# Mutating a nanobody against mannosyltransferase OCH1

Target, Lacticaseibacillus mannosyltransferase OCH1 (possibly a single domain): MIPKIIHYVWIGGAKPDSVQKNIDNWKKVLAGYTLQEWNEHNWDISKNQFAKYFYDKKQFAFVGDAIRVDVLNRIGGIYLDSGCLIRPPYLQPS

Starting nanobody: QVQLVESGGGLVQAGGSLRLSCAASGSLNPNFPHGWYRQAPGKQRELVAAINTFRKAHYADSVKGRFTLSRDNAKNTVYLQMNSLKPEDTAVYYCNVFKGGEYWGQGTQVTVSS

A model of the two together, with the target as the first chain:
């Protein structure tokens, strides 16, 4: 049984308004799911040397890899890839 | 709880090769990041190579083209093939995995003579 939580990561700076609008649209499309953002304030990068190394090099996709594996292992649910955050879920042309 | 045991270190002449092994006790999901780190005397521990299932292996610039990571999931073991070794590669090599916390092996000494 997969929990009704969708995880996504935003690491490395302020979230643009366009990304926040896309997340808000995902909340509408995925009604009944809890969307959980992971960032520097709620996932301790210093406890994962893999994540720390890539965070310091500003290679944030690798940081997202570490967070993805950790949260899916500890909590379960679904992971929303960063590509989904930068494209609108229902406004994007096919 | 995960326990990691490194092996395969030793003394080798410059230009030579070694293969390090990191055997994990218990069952590990191959998605968990595995890494090899090294620490030379008086220096900070540095990442050498890292692997997970989402991306190609990452290598530090100083070892690219010379070192290769591989994984044998049936044996719960990650390997570091080290070719064209240089004296600058002399260090204690540690393997590491993150699974709810950091797990480290005890290290294996690699010494490269000129």
């Amino acid at each position: 049984m997969i929990p009704k939580i969708i995880h996504y990561v935003w690491i490395g700076g302020a979230k643009p308004d366009s990304v926040q609008k896309n997340i808000d649209n995902w909340k509408k499309v995925l009604a009944g799911y809890t969307l959980q953002e992971w960032n520097e304030h709620n996932w301790d990068i210093s406890k994962n040397q893999f994540a720390k190394y890539f965070y310091d090099k500003k290679q944030f996709a690798f940081v997202g890899d570490a967070i993805r594996v950790d949260v899916l292992n500890r909590i379960g649910g679904i992971y929303l890839d960063s590509g989904c955050l930068i494209r609108p879920p229902y406004l994007q042309p096919s | 709880q995960v326990q990691l045991v490194e092996s395969g270190g030793g003394l080798v002449q410059a230009g030579g090769s070694l293969r390090l092994s990191c055997a994990a006790s218990g069952s590990l999901n191959p998605n968990f990041p595995h890494g090899w780190y090294r620490q030379a005397p008086g220096k900070q521990r540095e990442l050498v190579a890292a692997i997970n299932t989402f991306r190609k292996a990452h290598y530090a610039d100083s070892v690219k083209g010379r070192f290769t990571l591989s994984r044998d999931n049936a044996k719960n073991t990650v390997y570091l093939q080290m070719n064209s070794l240089k004296p600058e590669d002399t260090a204690v090599y540690y393997c590491n995995v993150f699974k709810g916390g950091e797990y480290w092996g005890q290290g294996t000494q690699v010494t490269v003579s000129s």

The target site is mostly helical, running from Lys47 to Asn73, with Trp43 and Asn48 in loops. All structures and binding outcomes here are computed, not measured. Numbering is sequential along each chain, without an antibody scheme. Mutations are always in the binder, and each variant is compared with the parent sequence, the best design so far.

## Phe32Tyr/Pro33Arg/Asn52Tyr/Gly100His

Predicted affinity for Phe32Tyr/Pro33Arg/Asn52Tyr/Gly100His declines from the parent sequence. Neither this variant, altered in all three CDRs, nor the starting design docks convincingly, so contacts cannot explain the difference.

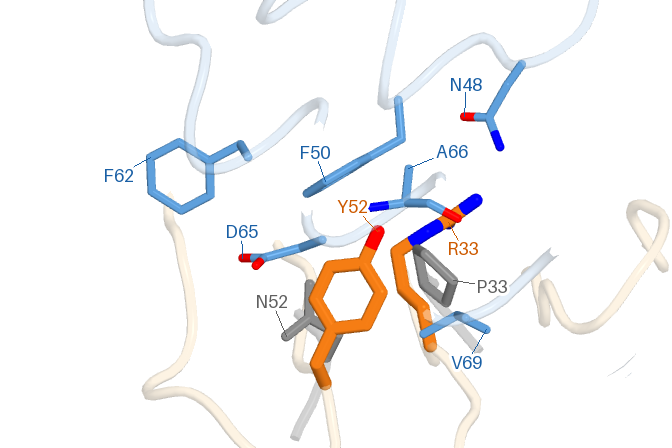
Asn52Tyr and Pro33Arg near target Phe50 and Asp65, with old side chains gray, new ones orange and target residues blue. Each close-up shows one of several predicted models, with close polar atoms joined by dashes; the text counts only contacts that most of the models share.

## Pro33Ile

Pro33Ile improves modelled target engagement and is carried forward. A defined pose emerges, with CDR1 Ile33 against target Phe50, Asp65, Ala66 and Val69. A branched hydrocarbon plausibly suits this largely nonpolar patch.

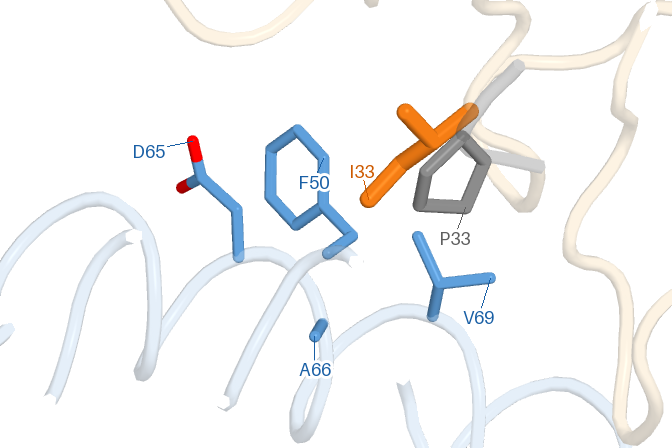
Pro33Ile with target Phe50, Asp65, Ala66 and Val69.

## Phe54Tyr/Lys99Gln/Glu102His

The Phe54Tyr/Lys99Gln/Glu102His variant is predicted to lose affinity and is dropped. CDR2 position 54 keeps target Arg68 but loses Asp65 and Val69. In CDR3, position 99 stays peripheral, while His102 lacks the glutamate's hydrogen bond to the target Gln49 backbone. Either loss could matter.

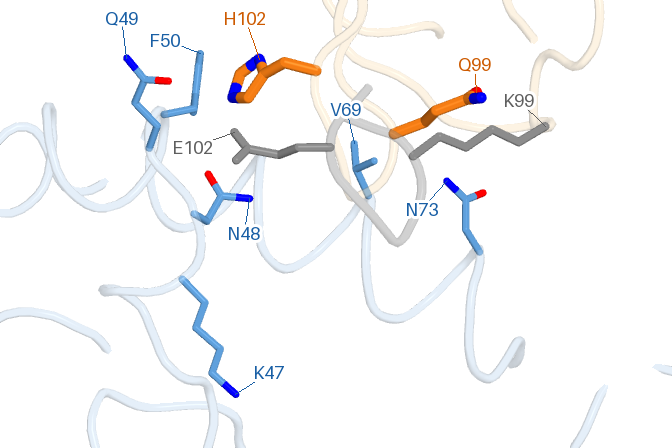
Glu102His and Lys99Gln with target Gln49, Val69 and Asn73.

## Asn52Tyr/His58Ile/Gly100Lys

With Asn52Tyr/His58Ile/Gly100Lys, the modelled hold on the target is essentially unchanged, and the parent stays. Tyr52 preserves a hydrogen bond to target Asp65 and adds Phe50 packing. Ile58 trades target Tyr53 for Phe50, and Lys100 reaches target Arg74. Losses elsewhere, including binder Arg55 against target Ala61, may offset the gains.

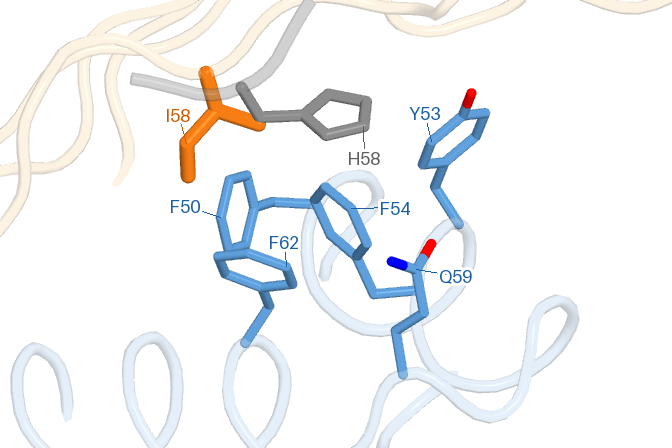
His58Ile with target Phe50, Tyr53, Phe54 and Phe62.

## Asn29Ser

Predicted affinity for Asn29Ser rises, making it the new parent. The CDR1 asparagine has no stable contact, and serine only grazes target Asn73. The benefit may be indirect: framework Tyr37 now meets target Gln49 and hydrogen-bonds to the target Phe50 backbone.

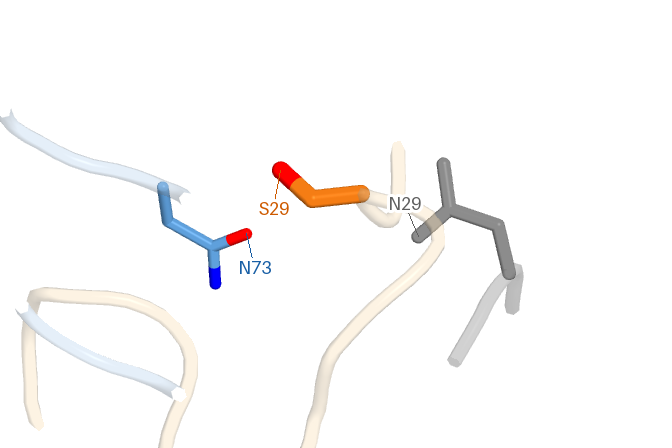
Asn29Ser near target Asn73, with the old binder overlaid on the new pose.

## Thr53Ser/His58Leu/Lys99Gln

Thr53Ser/His58Leu/Lys99Gln strengthens computed engagement, and all three are kept. Where His58 meets only target Phe54, Leu58 contacts the Phe50, Phe54 and Phe62 cluster, a natural setting for leucine. Position 53 stays off the interface, and position 99 retains its backbone hydrogen bond to target Asn73. Binder Asn31 also gains a bond to that residue. No mutation's contribution is isolated.

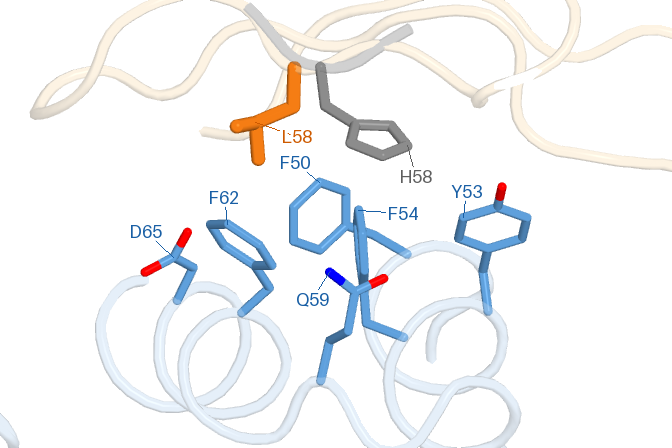
His58Leu with target Phe50, Phe54 and Phe62.

## Ala50Val/Leu58Ile/Gly100His

The Ala50Val/Leu58Ile/Gly100His variant is expected to bind more weakly and is set aside. CDR2 positions 50 and 58 keep their aromatic partners, and His100 gains a hydrogen bond to target Asp70. However, binder Phe98 leaves target Trp43, and binder Glu102 loses its bond to target Asn48, suggesting that CDR3 sits less well.

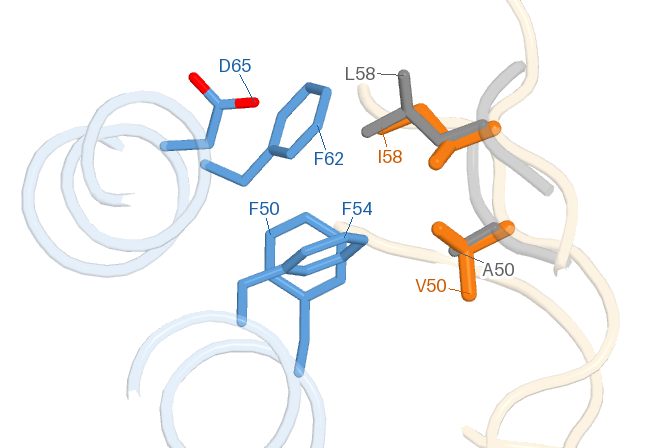
Leu58Ile and Ala50Val with target Phe50, Phe54 and Phe62.

## Ala50Tyr

With Ala50Tyr, the modelled hold loosens sharply, so alanine stays. Tyrosine keeps target Phe50, adds Phe62 and hydrogen-bonds to Asp65. Yet binder Ile33 loses target Ala66, and binder Tyr37 loses its backbone partner at target Phe50. The larger side chain probably displaces its neighbors, outweighing its own new contacts.

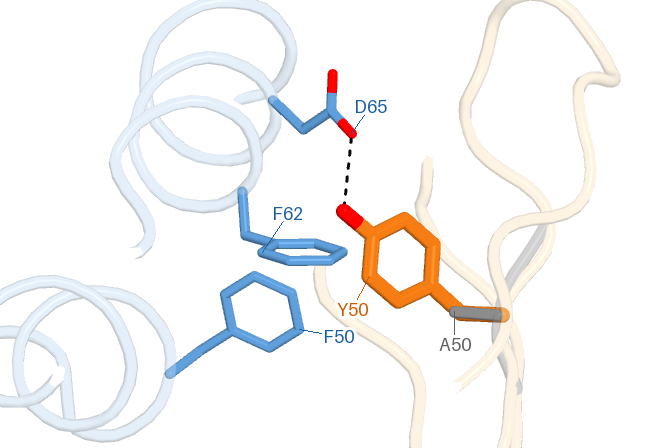
Ala50Tyr with target Phe50, Phe62 and Asp65, the old binder overlaid on the new pose.

## Glu102Gln

Predicted affinity for Glu102Gln shows no real departure from the parent, which is retained. Hydrogen bonds to target Asn48 and the Gln49 backbone give way to one with the target Lys47 backbone. A negative charge seems dispensable here.

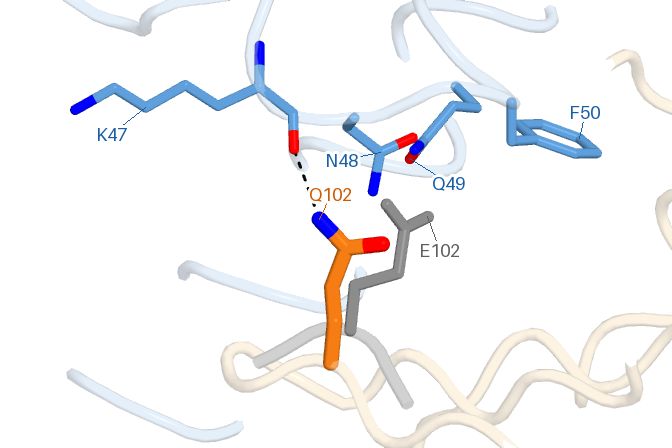
Glu102Gln with target Lys47, Asn48 and Gln49.

## Phe54Tyr

Phe54Tyr alone greatly reduces computed engagement and is discarded. The ring keeps target Arg68 and Val69 but loses Asp65, as does the hydrogen bond from binder Asn52. Both Tyr54 variants lose ring contact with target Asp65, suggesting that the added hydroxyl fits poorly.

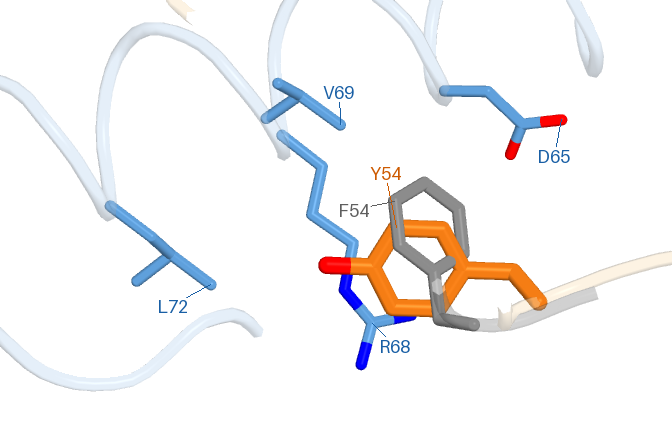
Phe54Tyr with target Asp65, Arg68, Val69 and Leu72.

## Phe32Asn

The Phe32Asn variant is predicted to lose much affinity, leaving the parent in place. Both side chains merely brush target Val69, so direct contact explains little. Neighboring binder Asn31 loses target Val69 and a hydrogen bond to Asn73, hinting that phenylalanine supports the shape of CDR1.

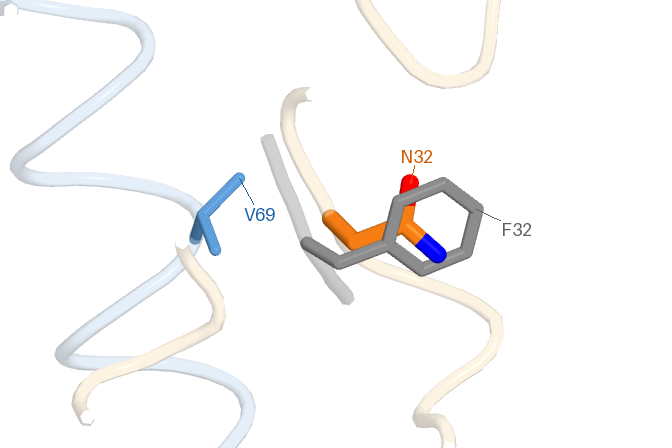
Phe32Asn beside target Val69.

## Ile33Trp

With Ile33Trp, the computed hold weakens greatly, and isoleucine stays. Tryptophan keeps target Phe50 and Val69 but exchanges Ala66 for Asp65. Binder Ala50, Asn52 and Phe54 all lose contacts, despite a new salt bridge from binder Lys56 to target Asp65. The indole is probably too bulky.

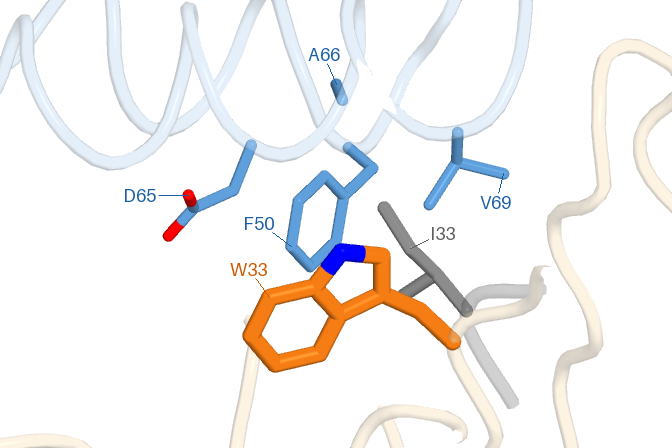
Ile33Trp with target Phe50, Asp65, Ala66 and Val69.

## Ser29Arg/Pro30Ala/Phe32Glu/Asn52Gly

Predicted affinity for Ser29Arg/Pro30Ala/Phe32Glu/Asn52Gly falls steeply, and the variant is dropped. No reliable pose remains. In the parent, these CDR1 positions lie by target Val69 and Asn73, and Asn52 bonds to target Asp65. Losing Phe32 may contribute, but the effects cannot be separated.

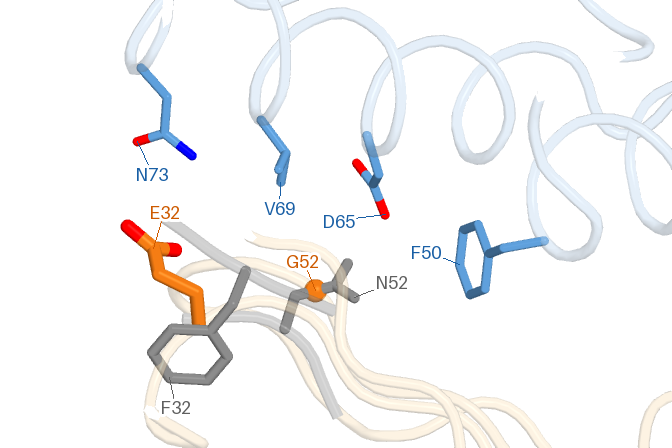
Asn52Gly and Phe32Glu near target Asp65 and Val69, with the variant overlaid on the earlier design's pose.

## Phe32Trp/Ile33Asn/Phe98Tyr/Gly100Ser

Phe32Trp/Ile33Asn/Phe98Tyr/Gly100Ser severely reduces modelled engagement and is not kept. The placement again becomes uncertain. Parent residues Ile33 and Phe98 both cover target Ala66 and Val69, so making both more polar may undermine this hydrophobic center, though the other mutations could share responsibility.

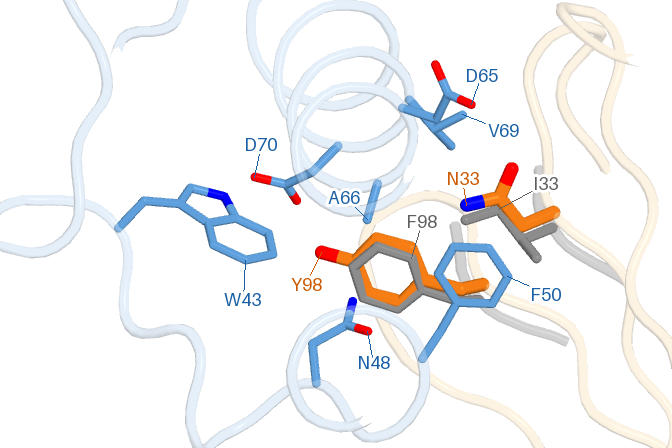
Phe98Tyr and Ile33Asn with target Trp43, Phe50, Ala66 and Val69.

## Ser29Lys/Asn31Leu/Asn52Val/Glu102Tyr

The Ser29Lys/Asn31Leu/Asn52Val/Glu102Tyr variant is predicted to gain affinity and becomes the parent. Lys29 still rests on target Asn73. Leu31 gives up a side-chain hydrogen bond to that residue, keeps the backbone one and reaches target Leu72. Val52 replaces the bond to target Asp65 with packing against Asp65 and Phe50. Tyr102 shifts from target Gln49 to Lys47, bonding to its backbone. Added nonpolar contact may explain the collective gain.

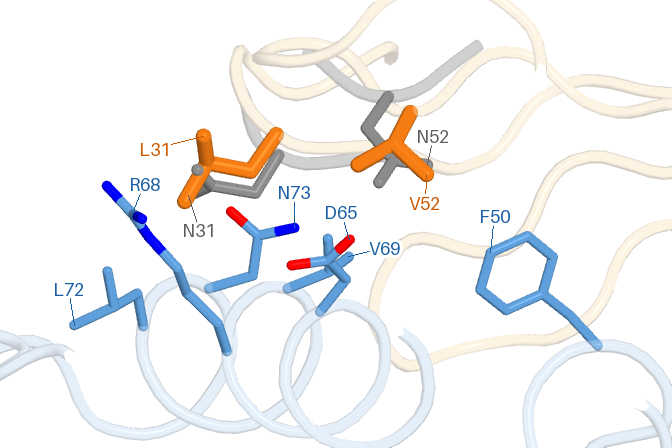
Asn31Leu and Asn52Val with target Phe50, Asp65, Val69, Leu72 and Asn73.

## Arg55Tyr/Leu58Met/Phe98Tyr/Tyr102Gln

With Arg55Tyr/Leu58Met/Phe98Tyr/Tyr102Gln, the modelled hold loosens, and the parent stands. Tyr55 forfeits arginine's salt bridge to target Asp65 and its Phe62 packing, while Gln102 only skims target Lys47. These losses may outweigh a new hydrogen bond from Tyr98 to the target Ala66 backbone. Met58 keeps the same aromatic partners.

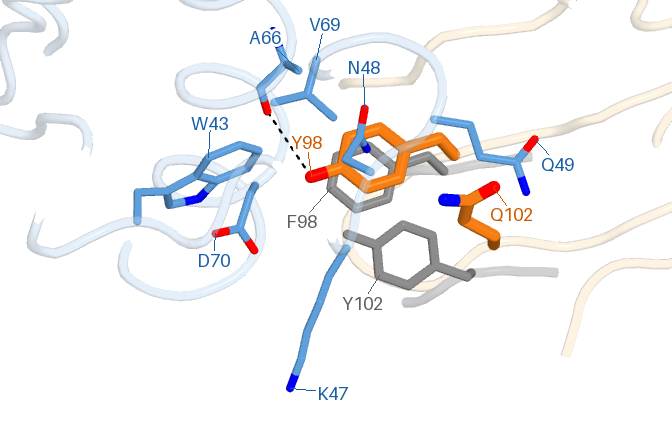
Phe98Tyr and Tyr102Gln with target Lys47, Asn48, Ala66 and Val69.

## Leu31Lys

Predicted affinity for Leu31Lys is comparable to the parent, so leucine remains. Both pack against target Val69 and Leu72 and make the backbone hydrogen bond to target Asn73. Lysine's hydrocarbon stem can apparently stand in for leucine.

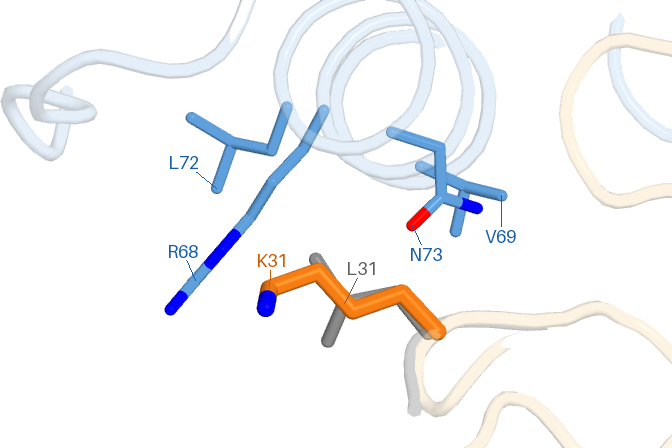
Leu31Lys with target Val69, Leu72 and Asn73.

## The resulting design

The best design carries Asn29Lys/Asn31Leu/Pro33Ile/Asn52Val/Thr53Ser/His58Leu/Lys99Gln/Glu102Tyr relative to the start. Its predicted binding is far better, and its interface is modelled with confidence.

Final sequence: QVQLVESGGGLVQAGGSLRLSCAASGSLKPLFIHGWYRQAPGKQRELVAAIVSFRKALYADSVKGRFTLSRDNAKNTVYLQMNSLKPEDTAVYYCNVFQGGYYWGQGTQVTVSS

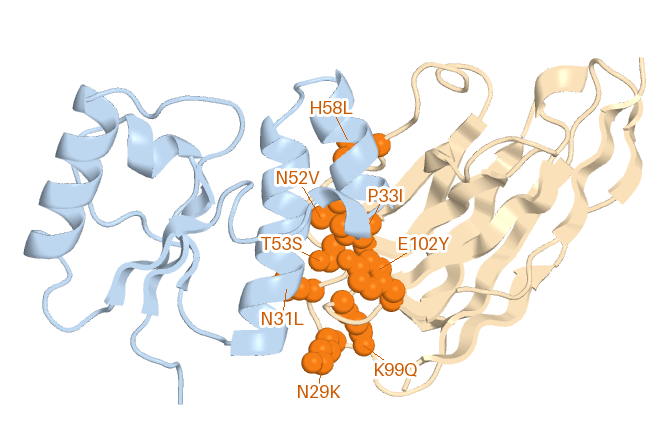
The final complex, with the target pale blue, the binder pale orange and side chains that differ from the start as orange spheres.

## What this target wants

The predictions favor closely fitted hydrophobic side chains over target Phe50, Phe54, Phe62, Ala66 and Val69. In the binder, that means a medium aliphatic residue at 33, a small one at 50, and phenylalanine at 54 and, behind the interface, at 32. Leu47, Val52, Leu58 and Phe98 extend this surface, although none is tested alone.

Polar contacts surround it: binder Arg55 pairs with target Asp65, binder Asp61 with target Lys57, and the backbones of binder 31 and 99 with target Asn73. Binder position 31 accepts leucine or lysine, and 102 does not appear to need a charge.

The predictions argue against large aromatics at binder 33 or 50, a hydroxyl on the ring at 54, and a small polar residue at 32. They disfavor new contacts that come at the expense of the neighbors' fit.